# Fitting a nanobody to an ankyrin repeat protein

An arginine on a helix of the target, an ankyrin repeat domain-containing protein from Actinomycetes, meets both greasy and polar side chains of our 114-residue nanobody. All structures and outcomes here are computed, with each effect resting on a prediction model's rating of the interface rather than on measurement.

Target: MSEPDSTSSEPVELRRRAARGDQDAIDELVELAGSRHDLDELRSFADAGSSDAVDILVELAGERGDRAELQRLAAAGSQDAADILEELDS

Starting nanobody: QVQLQESGGGLVQAGGSLRLSCAASGSSGRILLMGWYRQAPGKQREFVAISFGSNIEYAGSVKGRFTISRDNAKNTVYLQMNSLEPEDTAVYYCNVLYKLKAYWGQGTQVTVSA

This is the structural model for those sequences.
């Protein structure tokens, strides 16, 4: 059934697993960064190529009406951020 | 694809120091996570240290003696190993997480004599 995660799911252990290429750990780290609104970590994952991290950044910026962040994400190539900016301007 | 080239391993007496280096080539931009693992004979590969964004983590057995650092301009990670003990004897592997995939070096042997 579910493997008992007797080893910690703490960010430290997730990072060790991610270092070995554990995709579940990577996904969990991105989700944790999102739930904590850790924008710096989310941006780090986005820079590393995580589309999930980009999606979360855009979603958070949209929820907050954070035009500066949406502009940054659009300038970095996010079409979703650009679309949200257009909706805010309309 | 990323290729990793390790250097700096060798034979050292207990109490001595070594500095390992691992240069990543074939990548564009910054590498998010760079780290070190090691494998002693008859043991499983174990975590030593990682540098991930602003987070630096060490295995308990090396904390205070080893220091991970990196030069992002060269995409190179270092492991400064001080106060080496015979129990530190292992093949040391560098690794990186690039485009969310792990890449590993071939390993460099570190041997600490009593």
């Amino acid at each position: 059934m579910s493997e008992p995660d007797s080893t910690s799911s703490e960010p430290v252990e997730l990072r060790r697993r991610a270092a070995r290429g554990d995709q579940d750990a990577i996904d969990e780290l991105v989700e944790l960064a999102g739930s904590r609104h850790d924008l710096d970590e989310l941006r780090s994952f986005a820079d590393a190529g995580s589309s999930d991290a980009v999606d979360i950044l855009v979603e958070l910026a949209g929820e907050r009406g954070d035009r500066a962040e949406l502009q940054r994400l659009a300038a970095a190539g996010s079409q979703d951020a650009a679309d949200i900016l257009e909706e805010l301007d309309s | 694809q990323v290729q990793l080239q390790e250097s700096g391993g060798g034979l050292v007496q207990a109490g001595g120091s070594l500095r390992l280096s691992c240069a990543a080539s074939g990548s564009s931009g910054r590498i998010l996570l760079m780290g070190w693992y090691r494998q002693a004979p008859g043991k499983q590969r174990e975590f030593v240290a990682i540098s991930f964004g602003s987070n630096i983590e060490y295995a308990g057995s090396v904390k205070g003696r080893f220091t991970i650092s990196r030069d992002n301009a060269k995409n190179t990670v270092y492991l400064q190993m001080n106060s080496l003990e015979p129990e530190d004897t292992a093949v040391y592997y560098c690794n990186v997480l690039y485009k969310l995939k792990a890449y590993w070096g071939q390993g460099t042997q570190v041997t600490v004599s009593a």

Numbering runs sequentially along each chain, not by an antibody scheme. That arginine is target R15, and it faces the binder's CDR2 loop. Every swap is in the binder, and each variant is built from and compared with the current lead, initially the starting nanobody.

## 1. E57D + N95R

Binder E57 (CDR2) touches target V12 and forms a salt bridge with R15, while binder N95 (CDR3) hydrogen-bonds to the backbone of target A19. Are these swaps likely to reinforce the interaction?

No, they likely undermine it. The model cannot place the binder reliably. Arginine may be too long for a close backbone contact, though either swap could be responsible.

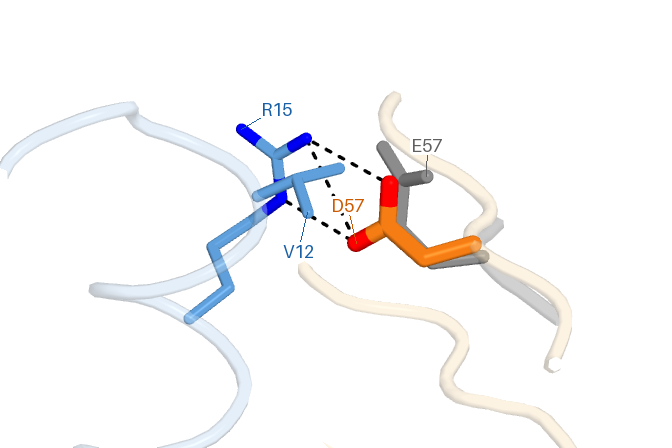
E57D beside target V12 and R15, with the old side chain gray, the new one orange and target residues blue. Only one of the repeated predictions is pictured each time, with dashes for its possible hydrogen bonds; the text counts only contacts that most of the models share.

## 2. E57D + N95W

Again the swaps replace the acid facing target R15 and the amide bonded to target A19. What are they likely to do to binding?

Likely diminish it greatly, with no dependable pose emerging. Only position 95 differs from variant 1, suggesting that rigid, bulky tryptophan fits there even less well than arginine.

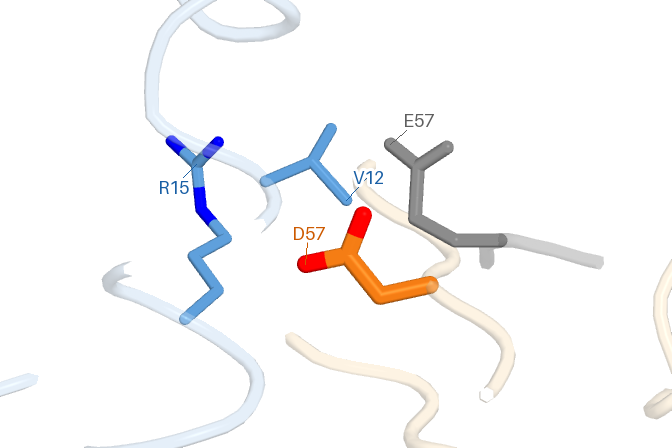
E57D with target V12 and R15.

## 3. L32Y + N55Y

Binder L32 (CDR1) rests against target S44, F45 and A48; binder N55 (CDR2) lies along target R15. Is this variant predicted to attach better?

No, less well. Y55 keeps target R15, reaches E41 and hydrogen-bonds to D38. Y32, however, trades target F45 and A48 for D47, and losing that hydrophobic packing may outweigh the gains.

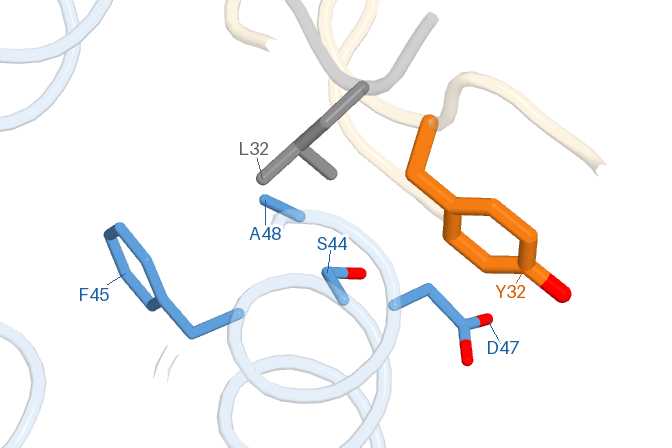
L32Y with target S44, F45, D47 and A48.

## 4. L33I + S54R

Binder L33 (CDR1) touches target A19, and binder S54 (CDR2) has no lasting partner. Do the swaps leave predicted affinity unchanged?

No, predicted affinity rises, and this becomes the current lead. I33 covers target A18 as well as A19, R54 forms a salt bridge with target D38, and binder L100 gains target A48. Better packing and the new charge pair could both contribute.

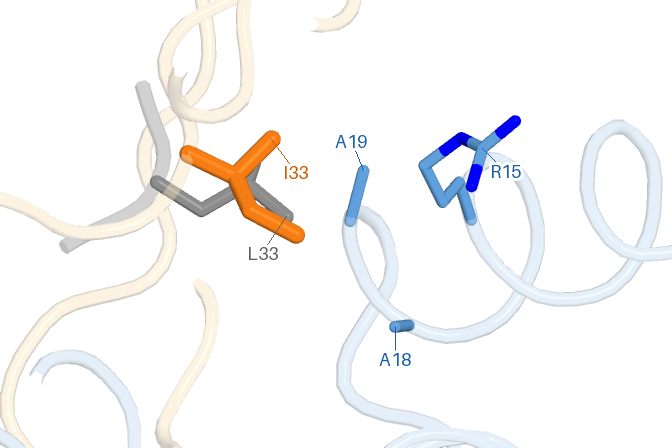
L33I with target R15, A18 and A19.

## 5. G53N + E57D

Binder G53 (CDR2) makes no consistent contact, while E57 touches target V12 and pairs with R15. Is this variant expected to bind worse?

No, better, and both swaps join the current lead. N53 adds a hydrogen bond to target S44, and the shorter D57 keeps both V12 and the salt bridge. E57D is evidently tolerable here, which points to position 95 as the trouble in variants 1 and 2.

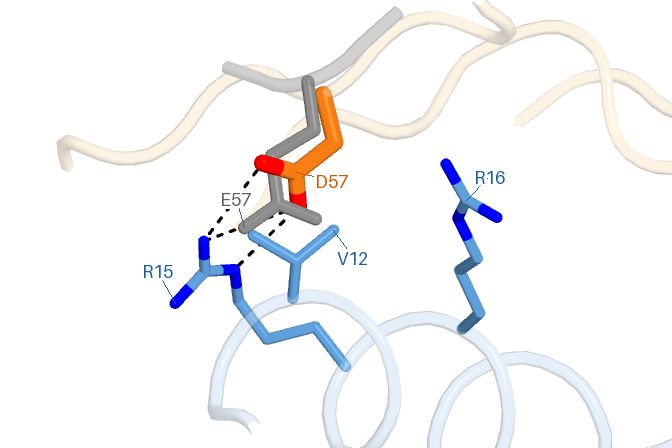
E57D with target V12, R15 and R16.

## 6. I50D + L100Q

Binder I50 (CDR2) leans on target R15. Binder L100 (CDR3) touches target I26, A48 and S50, and its backbone hydrogen-bonds to Q23. Would the modelled grip loosen?

Yes, greatly. D50 forms a salt bridge with target R15, and Q100 hydrogen-bonds to target Q23 and the G49 backbone. But Q100 leaves A48 and S50, and the binder's framework Y37 loses target R16 and R20. The polar bonds seem poor payment for the lost packing.

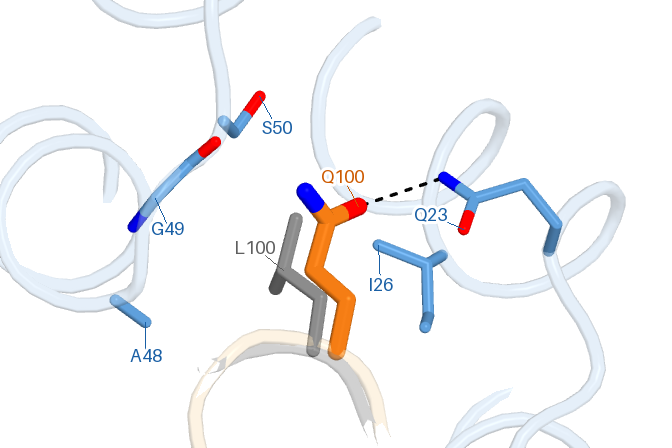
L100Q with target Q23, I26, A48, G49 and S50.

## 7. I50D + R54K

Binder I50 sits against target R15, and binder R54 pairs with target D38. Is this combination likely to reinforce the interaction?

No, it likely undermines it. K54 finds no regular partner. D50 pairs with target R15, while binder D57 switches from R15 to R16. As in variant 6, binder Y37 loses its hydrogen bond and N55 leaves R15, so an acid at 50 may unsettle its neighbours.

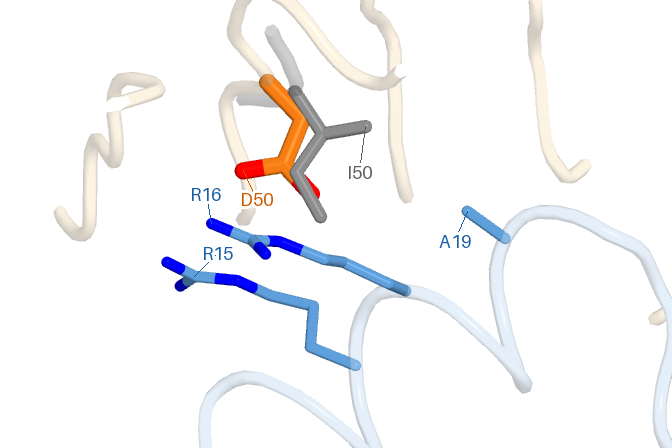
I50D with target R15, R16 and A19.

## 8. N55Q + Y58F

Binder N55 contacts target R15, and binder Y58 (CDR2) only grazes target R16. What are these swaps likely to do to binding?

Likely nothing, so the current lead stays. Q55 still lies along target R15, and F58 has no stable contact. The longer amide seems to do the same job, and the tyrosine hydroxyl appears dispensable.

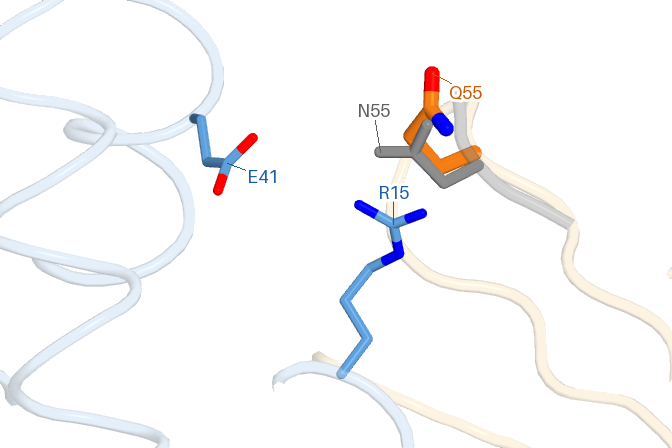
N55Q with target R15 and E41.

## 9. F52Y + K99N + A102D

Binder F52 (CDR2) touches target R15, E41 and F45. In CDR3, K99 brushes target A48 and A102 meets target R20. Is attachment predicted to improve?

No, it is predicted to be far weaker. Y52 adds target L29 and a hydrogen bond to E41, N99 stays peripheral, and D102 touches target R20 and G21 without a salt bridge. Binder L32 loses target A48, and N53 its bond to S44. Burying new polar groups may be costly, but no single swap can be blamed.

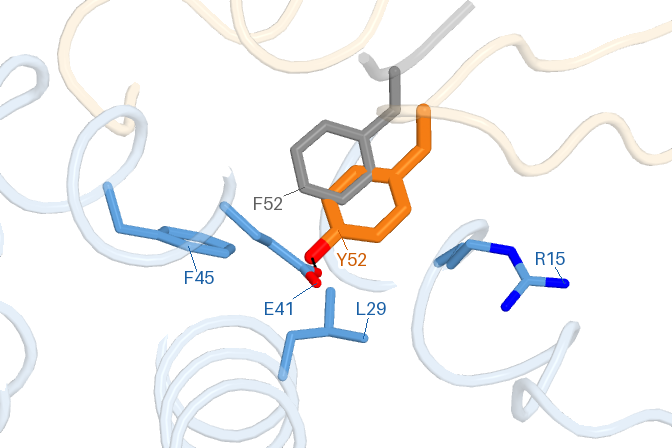
F52Y with target R15, L29, E41 and F45.

## 10. R54P + D57G

Binder R54 and D57 form salt bridges with target D38 and R15 respectively, and D57 also touches V12. Does predicted affinity survive these swaps intact?

No, predicted affinity drops steeply. Neither new residue holds the target, and binder N53 and L100 lose hydrogen bonds too. Besides removing the charges, proline and glycine may reshape CDR2.

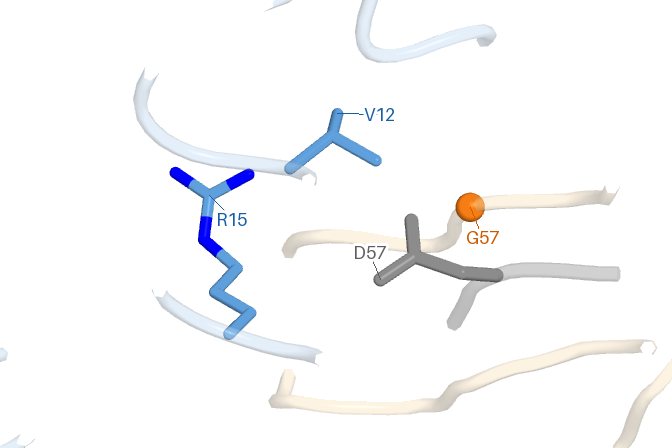
D57G with target V12 and R15.

## 11. N55A + L100Y

Binder N55 borders target R15, while L100 nestles among target Q23, I26, A48 and S50. Is this variant expected to bind worse?

Yes, far worse, and its placement is uncertain. Tyrosine may be too large for the leucine's niche, although trimming N55 could also matter.

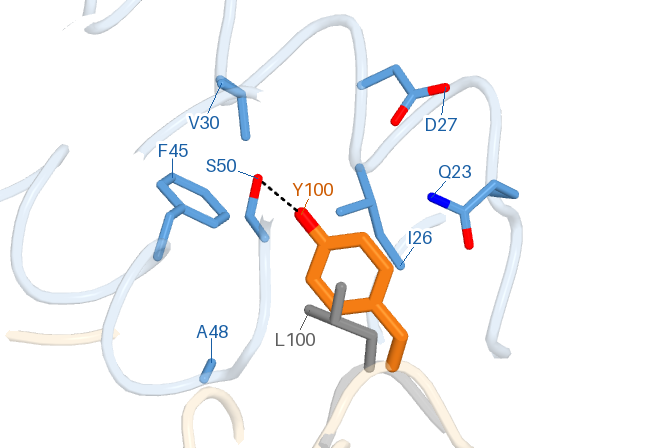
L100Y with target Q23, I26, F45, A48 and S50.

## 12. R30P + F52L + K99Q

Binder R30 (CDR1) has no persistent contact, F52 meets target R15, E41 and F45, and K99 skims target A48. Would the modelled grip loosen?

No, it would tighten, making this the current lead. L52 keeps target R15 and F45 but leaves E41. P30 and Q99 just brush target D47 and A48 respectively, and binder L100 gains target G49. These small contact changes do not explain the improvement; proline might help by stiffening CDR1.

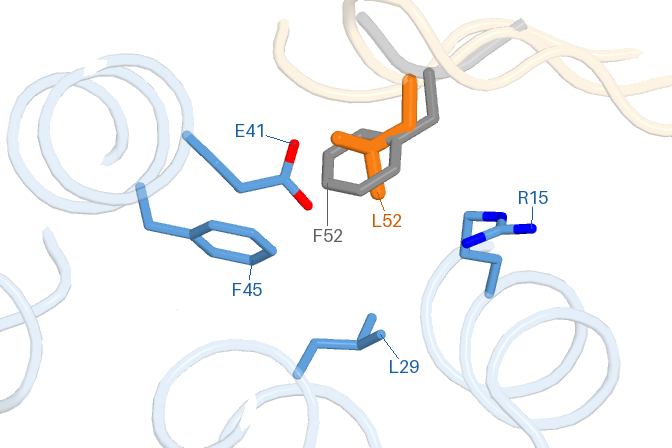
F52L with target R15, L29, E41 and F45.

## 13. L52F + N55K + Y58I

Binder L52 touches target R15 and F45, N55 touches R15, and Y58 grazes R16. Are these swaps likely to reinforce the interaction?

No, they likely leave it as is, and none is kept. F52 regains target E41, and I58 remains marginal. K55 forms a salt bridge with E41 but approaches the like charges of target R15 and R36, while binder R54 loses target D38. Gains and losses may cancel.

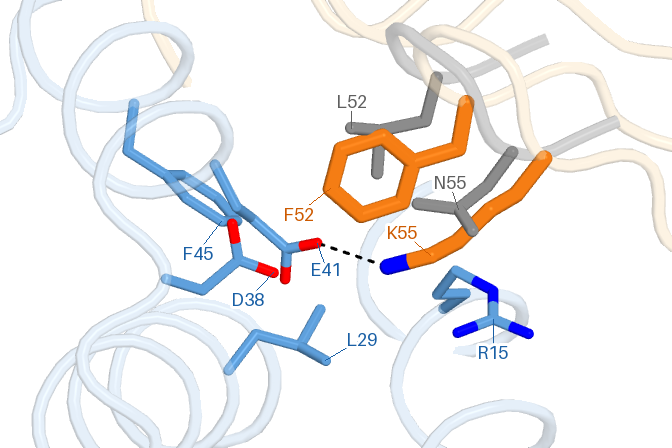
L52F + N55K with target R15, D38, E41 and F45.

## 14. I50V + L52R + N55R

All three original residues touch target R15; binder I50 now also meets target A19, and L52 meets F45. What is this trio likely to do to binding?

Likely diminish it sharply. The model finds no convincing arrangement. Two more arginines beside target R15 plausibly repel it, and valine may cover less surface.

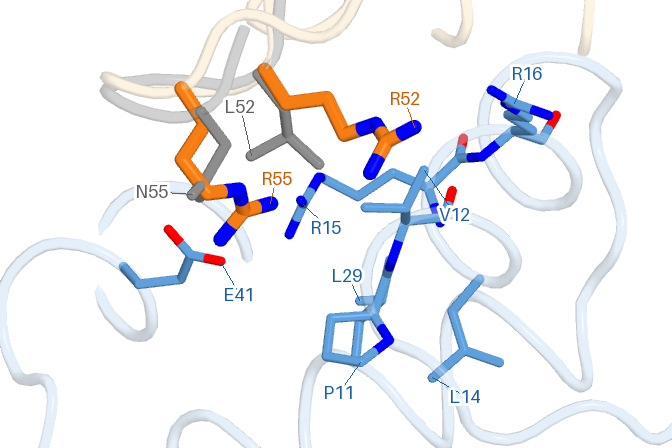
L52R + N55R laid onto the earlier design's pose, with target V12, R15, R16, L29 and E41.

## 15. I33R + R54I + D57R

Binder I33 covers target A18 and A19, while R54 and D57 pair with target D38 and R15. Is this variant predicted to attach better?

No, far less well, with no trustworthy pose. Neither original salt bridge is possible, R57 would face a like charge, and R33 may crowd the target alanines. Any of these could contribute.

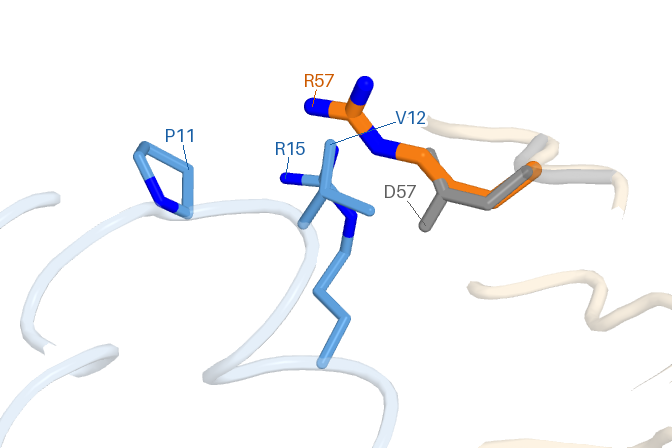
D57R laid onto the earlier design's pose, with target P11, V12 and R15.

## 16. P30L + L32V

Binder P30 lightly touches target D47, and L32 spans target S44, F45 and A48. Does predicted affinity stay intact?

No, predicted affinity drops. L30 reaches target S44, but V32 retains only F45, and binder Y37 loses target R20. Like tyrosine in variant 3, valine gives up A48, suggesting that leucine fits this patch better, though losing proline may also count.

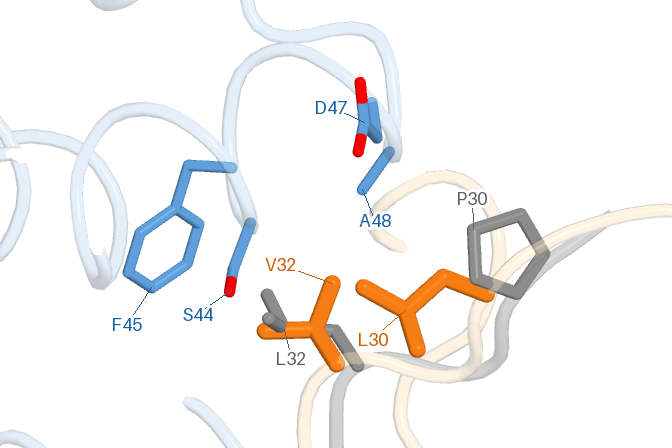
P30L + L32V with target S44, F45, D47 and A48.

## 17. I50V + Y58R + L97F

Binder I50 contacts target R15 and A19, Y58 skims target R16, and L97 (CDR3) rests on target I26. Is this variant expected to bind worse?

Yes, much worse, and the model cannot settle on a pose. Phenylalanine may overfill the space by target I26, and R58 may repel target R16. I50V, shared with variant 14, is also a suspect.

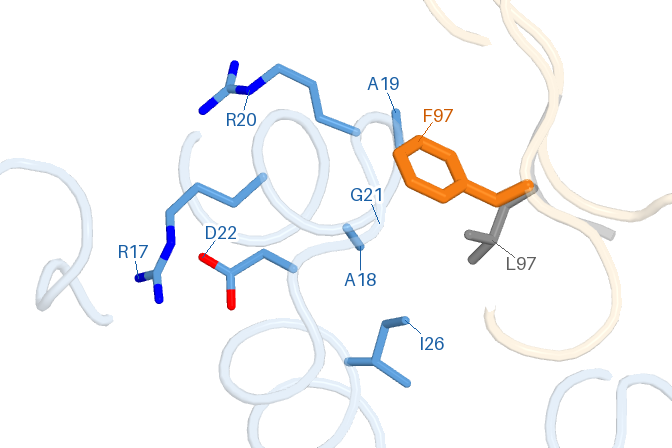
L97F laid onto the earlier design's pose, with target A18, A19, R20, G21 and I26.

## 18. N53L + Q99R

Binder N53 now hydrogen-bonds to target E41 and S44, and Q99 brushes target A48. Would the modelled grip loosen?

No, it would stay about the same, so the current lead stands. L53 lies against target D40 and E41, perhaps replacing hydrogen bonds with comparable packing. R99 remains at the fringe.

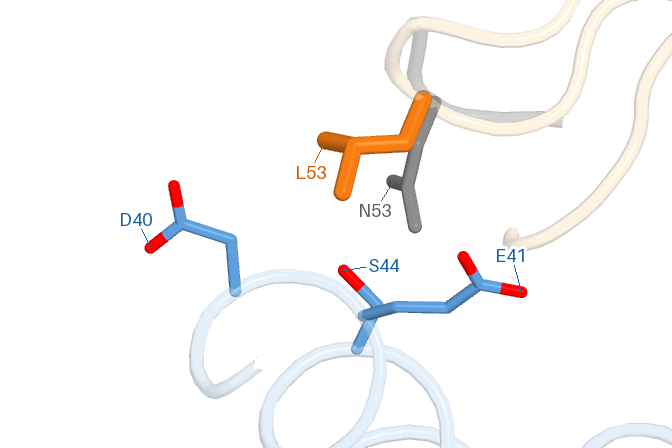
N53L with target D40, E41 and S44.

## What this target wants

The best design is variant 12, carrying R30P + L33I + F52L + G53N + S54R + E57D + K99Q. It is predicted to bind far better than the start, with a confidently modelled interface.

Final nanobody: QVQLQESGGGLVQAGGSLRLSCAASGSSGPILIMGWYRQAPGKQREFVAISLNRNIDYAGSVKGRFTISRDNAKNTVYLQMNSLEPEDTAVYYCNVLYQLKAYWGQGTQVTVSA

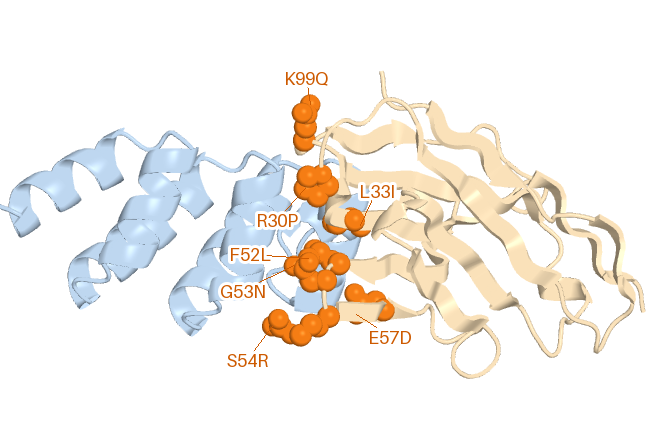
The whole final complex, with the target pale blue, the binder pale orange and side chains that differ from the start as orange spheres.

Because swaps come in groups, individual preferences are inferences. Around target R15, the predictions favor isoleucine at binder position 50, leucine or phenylalanine at 52, and an acid at 57. Arginine at binder 54 suits target D38.

They also favor medium-sized aliphatic side chains on the binder: L32 against target F45 and A48, I33 over A18 and A19, and L97 and L100 on I26. Binder N95 and Y37 hydrogen-bond to the target backbone, and framework F47 and W104 support target R16 and R20. Binder positions 53, 55, 58 and 99 appear to allow some variety.

The predictions argue against bulk at binder 95, 97 or 100, piling positive charge around target R15, and trading hydrophobic packing at binder 50 or 100 for polar bonds.